The surface this nanobody covered on the bacterial ribonuclease VapC consisted of helices and their adjoining loops, with several leucines set among polar side chains and accessible backbone. Everything said here about structures and outcomes comes from computer prediction, and none of it was measured.

Target sequence: MILVDTSVWIDHLRTSSLVLTQLLEEDRVLTHPFVLGELMLSGLVNREEILDLLEALPRAVHASHEEASQVVRRWSLDDRGVGWVDTHLLAATLLSEAQLWTHDKRLKAVSADAKIAFEERSS

Starting nanobody: EVQLVESGGGLVQTGGSLRLSCTASGSITVFVNIGWYRQVPGTQYELVAGIGINGELTYEDSVKGRFTISRDNAKNTLYLQMNSLKPEDTGMYYCAGWILKKLSLSWGQGTQVTVSS

This is the structural model for those sequences.
Amino acid sequence: MILVDTSVWIDHLRTSSLVLTQLLEEDRVLTHPFVLGELMLSGLVNREEILDLLEALPRAVHASHEEASQVVRRWSLDDRGVGWVDTHLLAATLLSEAQLWTHDKRLKAVSADAKIAFEERSS
Amino acid sequence: EVQLVESGGGLVQTGGSLRLSCTASGSITVFVNIGWYRQVPGTQYELVAGIGINGELTYEDSVKGRFTISRDNAKNTLYLQMNSLKPEDTGMYYCAGWILKKLSLSWGQGTQVTVSS
């Protein structure tokens, strides 16, 4: 299962990702309420219809505040330039035993350190 | 459902030009995004150029400045003007788009572009 970050969804809406399309067809994509919330705050056309489609996807495990706080401490996120939403996505990914797909360089680096980064090209 | 049909492919010399067309069987505006993809046999598909949800244009780096994507909504047709063609542009070119009510792409059958040295 792959938790798809807001940055990847925005890029897919700009031009369709073949990798994401395949993951969606294989039922391997997880959503997260904070990703949906970030998309809700965007200036997208057809935003309501897009959110309705994405709401139908399975959700990652929701991390508690304490679980997200443990992730901050374990990987020293306070000095790595990632935010609280990013922290929750990392925690949700770990709890879901999934991988995290992001186009944000800082979040990708943390995901790689935690051995949960999804790579668009498999080697 | 809306079908996509490509045309305009062919054989051309290096440095030549081609114009591809993709005609939709219904309104082309039903697509959230629509674009041109290409494949060399035995390789993965790659995006060549696209028109996004907000009308943004995207080009693969190797075609920037040489290719121009455009859409004529009255004719339900997507175009790709390909100038300064190179042998590495050789491949099967597909029109594909994402219809809002689906999470999958709708594909045309493709048109072959061959650029000789």

Numbering is sequential along each chain and follows no antibody scheme. In the starting model, Asn33 in the binder's CDR1 hydrogen-bonded to target Ser16 and to the backbone of His12 and Leu13. CDR2 lay against target Leu13, Thr15 and Val45, while CDR3 reached from His12 across to Glu25 and Glu49. Framework residues Tyr37, Tyr45 and Trp107 gathered around target Leu18. Each mutant was made from, and compared with, the working design, meaning the best sequence up to that point.

The first mutant, N33L + L100Y + L103M, scored far below the starting nanobody. Leucine at binder position 33 could not reproduce the hydrogen bonds of the asparagine amide. In CDR3, Leu100 had rested against target Asn46 and Glu49, and Leu103 against target Leu24. The mutant could not be placed reliably on the target, so its new contacts were unknown.

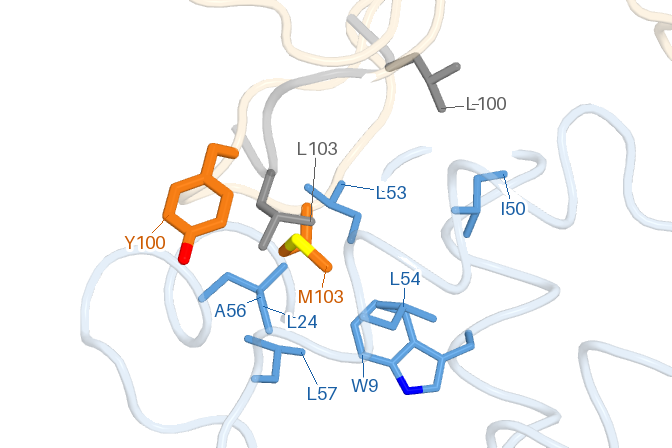
L103M and L100Y are shown near target Leu24, Ile50 and Leu53, with old side chains in gray, new ones in orange and target residues in blue. Here and below, any dashes link polar atoms that lie close in one sampled model; the text follows the consensus of the predictions, so the two can differ.

I53F + T58Q, both in CDR2, was predicted to be damaging. Binder Ile53 had paired its backbone with that of target Leu13 and leaned on Leu13 and Val45, while binder Thr58 had met target Thr15. Larger replacements for these compact, beta-branched residues may have fitted poorly, though there was no trustworthy complex to check.

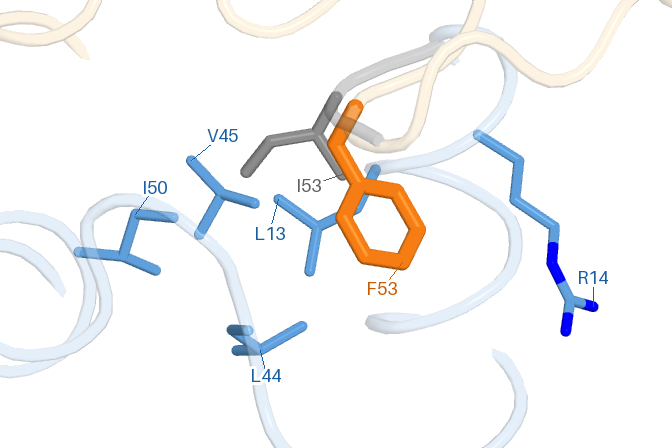
I53F is drawn beside target Leu13, Leu44 and Val45.

With V32K + L100Y + L103H, the score fell far below the working design. Binder Val32, in CDR1, had only grazed target Leu13. All three substitutions put charged or more polar groups where aliphatic ones had been, plausibly a poor match for a leucine-rich surface. No dependable binding mode emerged.

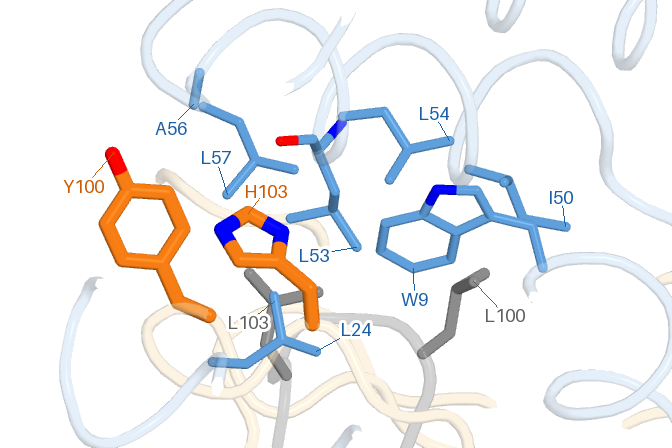
L103H and L100Y appear with target Leu24, Ile50, Leu53 and Leu57.

The CDR2 pair E56K + T58S scored below the working design. Binder Glu56 had sat just within reach of target Arg14, so lysine may have brought like charges together. Serine lacked the threonine methyl group, leaving less to offer target Thr15. Both explanations were tentative, since the mutant's placement was uncertain.

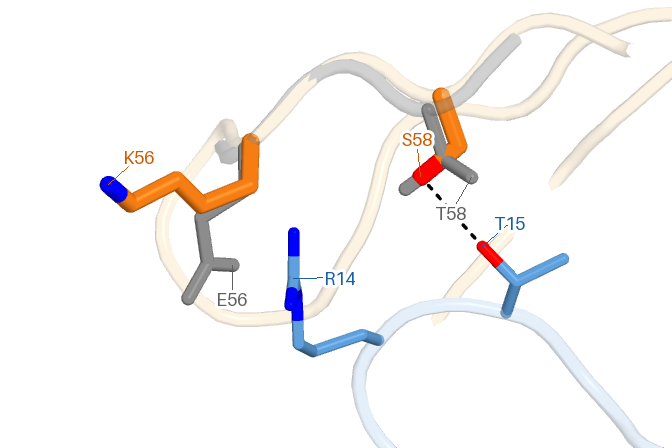
T58S and E56K are shown next to target Arg14 and Thr15.

N33S + G50L + K101W was predicted to be severely damaging, and it yielded no credible complex. Serine can form hydrogen bonds but may have been too short to stand in for binder Asn33. The other substitutions added bulk where contact had been slight, at CDR2 Gly50 near target Thr15 and CDR3 Lys101 near target Leu53.

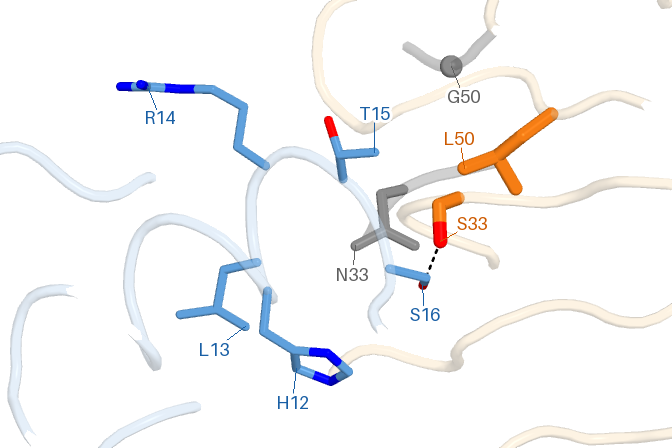
N33S and G50L are drawn along the target stretch from His12 to Ser16.

Next came N33H + G52K, which scored far below the working design. Histidine offered hydrogen bonding in a different size and geometry from asparagine. Binder Gly52, in CDR2, had skimmed target Leu13 and Arg14, where a lysine might cause crowding or repel the arginine. The predicted arrangement was too uncertain to separate these possibilities.

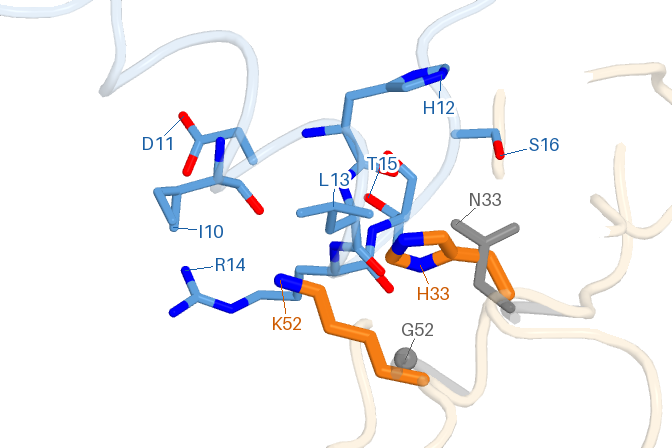
N33H and G52K, overlaid on the earlier design's pose, are shown with target His12, Leu13 and Arg14.

For N33Y + G50Y + S104T, the prediction was strongly damaging. Two large rings replaced small binder residues facing the target's His12 to Ser16 segment, and they may have prevented a close approach. The change at CDR3 Ser104, which had touched target Glu25, was milder, but without a reliable model its share was unknown.

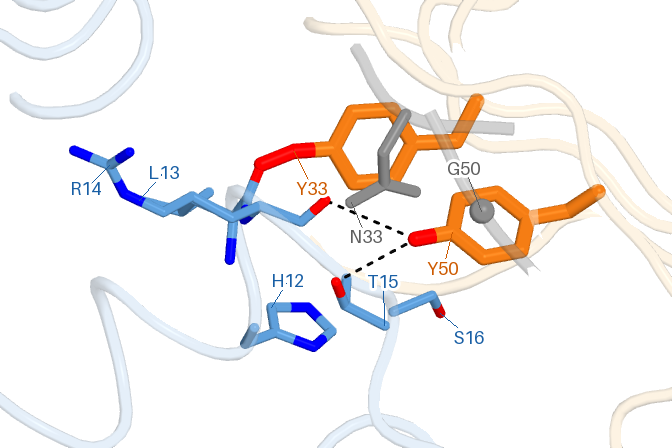
N33Y and G50Y appear beside target His12, Leu13, Thr15 and Ser16.

N33F + I53M + T58Y landed far below the working design, with no convincing placement. Phenylalanine removed the polar side chain at binder position 33, methionine put a more flexible chain by target Leu13 and Val45, and tyrosine added bulk by target Thr15. Any of these could have disturbed the fit of CDR1 and CDR2.

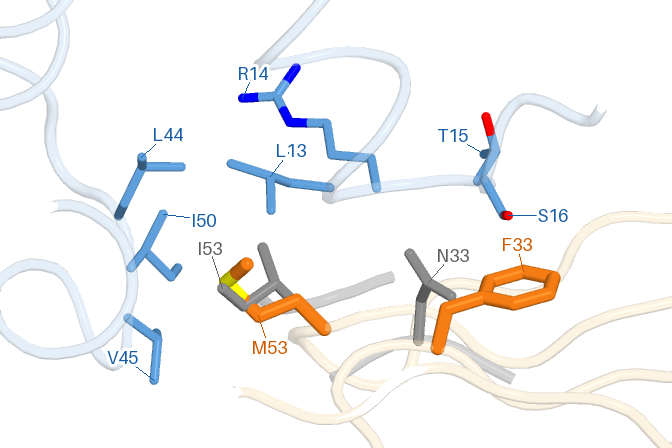
I53M and N33F are shown among target Leu13, Ser16, Leu44 and Val45.

The combination G52R + N54D + L100R was predicted to be highly damaging. It introduced arginine near target Arg14 and a charged group in place of binder Leu100. It also exchanged CDR2 Asn54, which had lightly touched target Gly43, Leu44 and Val45, for an acid. Burying charges is costly, which may explain the result, although the new contacts could not be established.

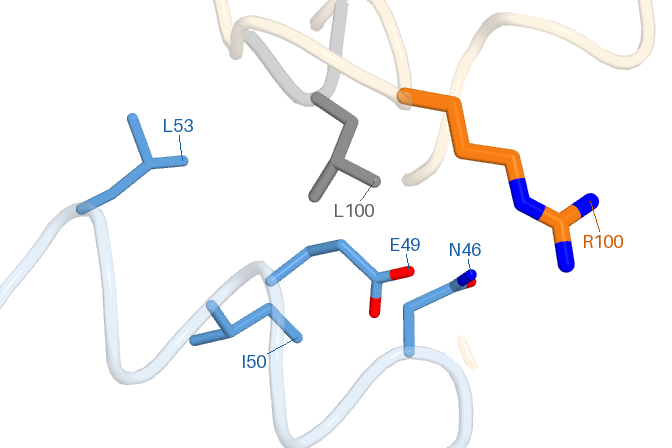
L100R, laid onto the earlier design's pose, is drawn with target Asn46, Glu49, Ile50 and Leu53.

G50K + L103S scored far below the working design and had no well-defined position on the target. A long, charged chain may not have fitted where binder Gly50 approached target Thr15, and serine gave up the nonpolar surface that binder Leu103 had presented to target Leu24.

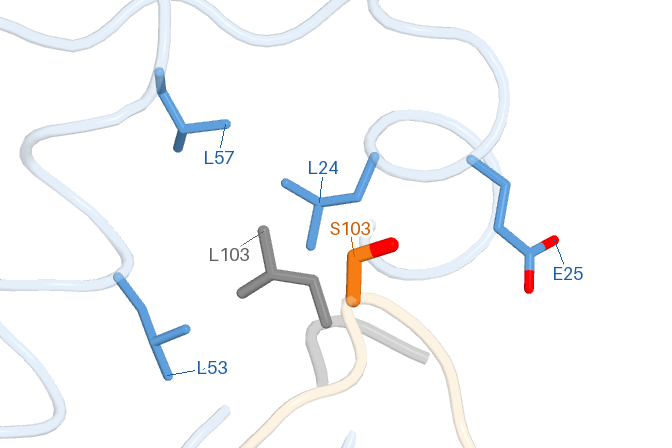
L103S is superimposed on the earlier design's pose near target Leu24, Glu25, Leu53 and Leu57.

W98F + K101R + L105N, all in CDR3, was predicted to be advantageous. Binder Trp98 had contacted target His12 and Leu13, whereas the smaller Phe98 lay against His12 and Leu24. Binder Arg101 formed a salt bridge with target Glu49, where the lysine had merely brushed Leu53. Binder Asn105 kept the leucine's contact with target Thr21 and turned the one with Ser16 into a hydrogen bond.

Elsewhere, binder Asn54 gained hydrogen bonds to the backbone of target Gly43 and Val45, and binder Leu100 traded target Asn46 for the more hydrophobic Ile50. Binder Tyr37 and Thr58 lost touch with target Leu18 and Thr15, respectively. No single substitution could be credited, and all three were carried into the new working design.

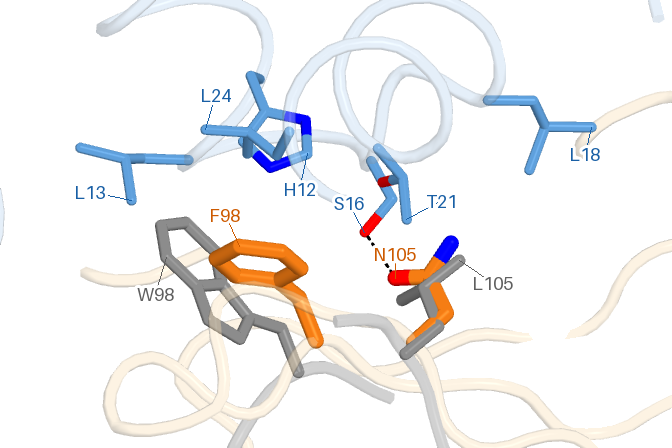
W98F and L105N are shown with target His12, Ser16, Thr21 and Leu24.

On this background, N33S + G52Q + L100T scored far below the working design. Binder Asn33 had still been bonded to the backbone of target His12 and Leu13, and binder Leu100 had been nestled against target Glu49, Ile50 and Leu53. Shortening both, while adding a side chain near target Arg14, may have compromised both regions. No reliable complex was obtained.

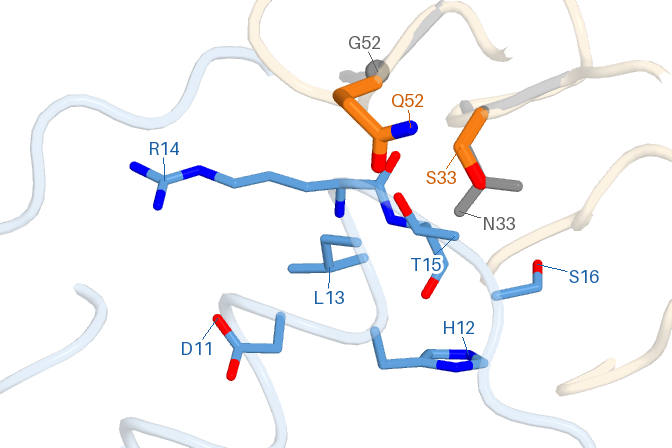
N33S and G52Q, placed on the earlier design's pose, appear beside target His12, Leu13 and Arg14.

V32A + F98V was predicted to be very damaging. Binder Ala32 grazed target Leu13 much as valine had, while Val98 kept target His12 but exchanged Leu24 for Ser16. Binder Asn105 lost its hydrogen bond to Ser16, and binder Leu100 shifted from target Leu53 toward Asn46. Gains elsewhere, including a hydrogen bond from binder Tyr37 to target Ser16, did not compensate. Loss of the ring bridging His12 and Leu24 seemed the likelier cause, though it was not tested alone.

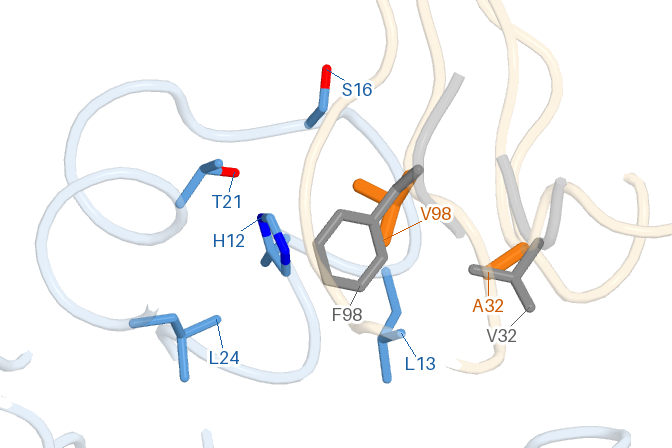
F98V and V32A are drawn with target His12, Leu13, Ser16 and Leu24.

The mutant N33T + G52S + L100F came in far below the working design and could not be positioned with confidence. Threonine's short, branched side chain may have missed the target backbone that binder Asn33 reached. Serine took up room near target Leu13 and Arg14, and a rigid ring may have suited the Ile50 and Leu53 surface less well than leucine.

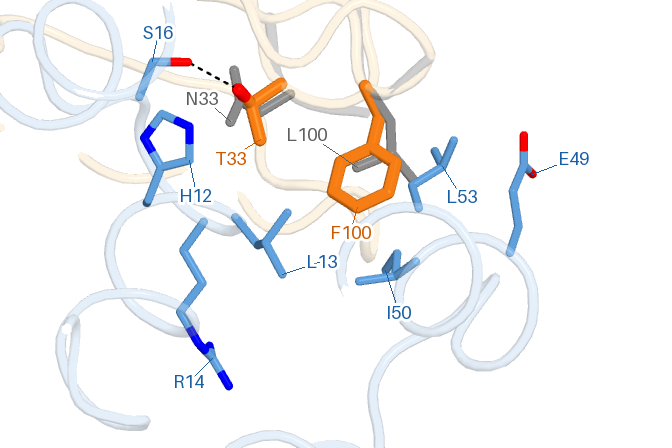
N33T and L100F are shown with target His12, Leu13, Glu49, Ile50 and Leu53.

N33G + L100F was predicted to be severely damaging, again without a usable binding mode. Binder Gly52 was intact here, so crowding at that position was not needed for a large drop. Removing the amide, adding the ring, or both could have been responsible.

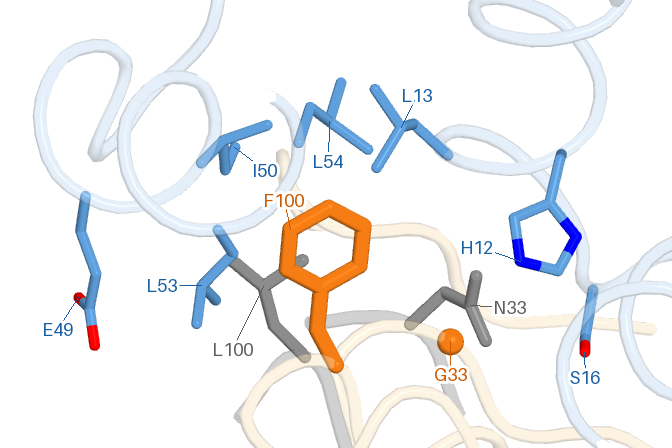
L100F and N33G appear near target His12, Ser16, Ile50 and Leu53.

I53L + L100I scored below the working design. The binder's new Leu53 kept the backbone hydrogen bond to target Leu13 and the contacts with Leu13 and Val45, and it also reached Leu44. Binder Ile100 retained target Ile50 and Leu53 but left Glu49. Several other contacts shifted, with binder Tyr37 replacing Tyr45 against target Leu18, and binder Asn33 lost its bond to the Leu13 backbone. That loss may have mattered, but these mixed changes gave no clear explanation.

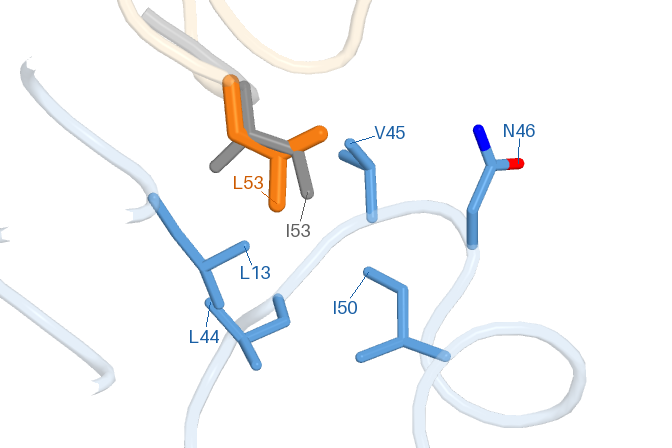
I53L is shown against target Leu13, Leu44 and Val45.

A strongly damaging effect was the prediction for F98L + L100M. Binder Leu98 touched target His12 but no longer reached Leu24. Binder Met100 lay by target Asn46 and Glu49, having left Ile50 and Leu53. Although binder Leu103 picked up target Leu53, CDR3 appeared to cover the nonpolar surface less well, suggesting that shape mattered as well as hydrophobicity.

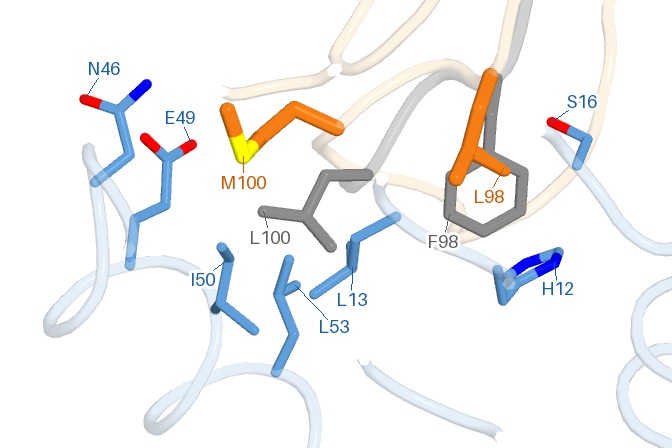
L100M and F98L are drawn with target His12, Asn46, Glu49, Ile50 and Leu53.

N54Q + N105M scored above the working design. Binder Gln54 kept the hydrogen bond to the backbone of target Gly43, gave up the one to Val45 and settled against Leu44. Binder Met105 replaced the hydrogen bond to target Ser16 with close contact across Ser16, Leu18 and Thr21, and binder Thr58 regained target Thr15. The longer side chains probably gained more from covering target leucines than they lost in hydrogen bonding, though their effects were not separated. Both substitutions joined the working design.

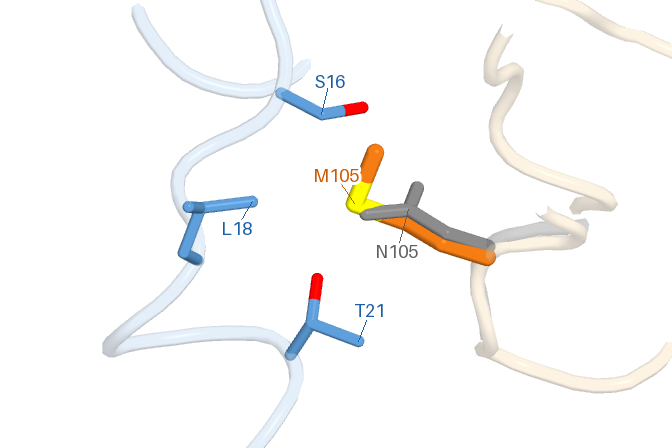
N105M is shown beside target Ser16, Leu18 and Thr21.

Q54S + E56Q + L103I was predicted to be highly damaging, and its placement was unresolved. Serine probably lacked the reach of binder Gln54 toward target Gly43 and Leu44. Binder Glu56 had by then been resting against target Arg14, so glutamine removed a complementary charge. Binder Leu103 had made only glancing contact with target Leu24 and Leu57, but a role for it could not be excluded.

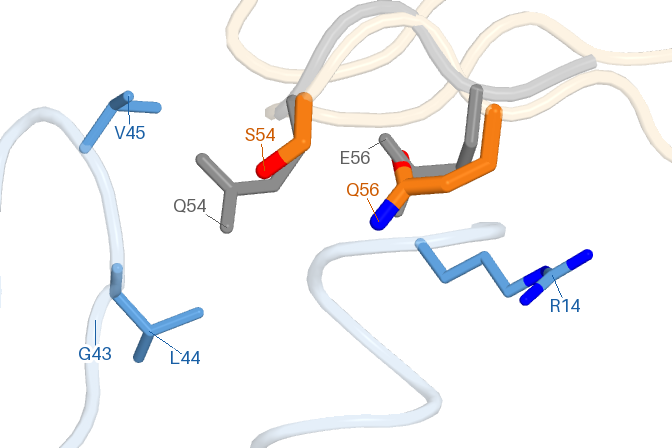
Q54S and E56Q appear with target Arg14, Gly43, Leu44 and Val45.

The best design overall therefore carried N54Q + W98F + K101R + L105M relative to the start. It scored far above the starting nanobody, and its interface was predicted with moderate confidence.

Final sequence: EVQLVESGGGLVQTGGSLRLSCTASGSITVFVNIGWYRQVPGTQYELVAGIGIQGELTYEDSVKGRFTISRDNAKNTLYLQMNSLKPEDTGMYYCAGFILRKLSMSWGQGTQVTVSS

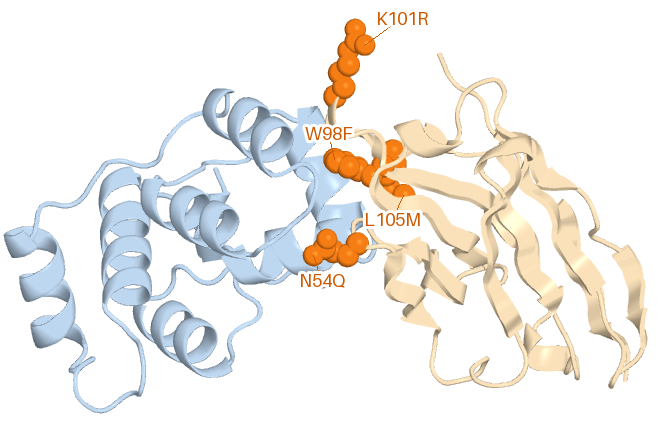
The whole final complex is shown with the target in pale blue, the binder in pale orange and the side chains that differ from the start as orange spheres.

Taken together, the predictions favored a binder that met this target's exposed backbone with hydrogen bonds and its leucines with well-fitted nonpolar side chains. Along target His12 to Ser16, that meant Asn33 in CDR1, glycines at binder positions 50 and 52, Ile53 against target Leu13, Thr58 by target Thr15 and an acidic Glu56 by target Arg14. A long amide at binder position 54 suited the loop at target Gly43 and Leu44.

In CDR3, they favored Phe98 spanning target His12 and Leu24, Leu100 against target Glu49, Ile50 and Leu53, and Met105 reaching target Leu18 alongside framework Tyr45 and Trp107. Binder Arg101 was retained, but its salt bridge was not among the final contacts, so its value was less clear.

The predictions argued against replacing binder Asn33, filling in the CDR2 glycines, losing the ring at position 98 or exchanging Leu100, even for similar residues. Every mutant with one of those changes scored below its working design, but each also carried other substitutions, so the evidence for any one position came from the recurring pattern.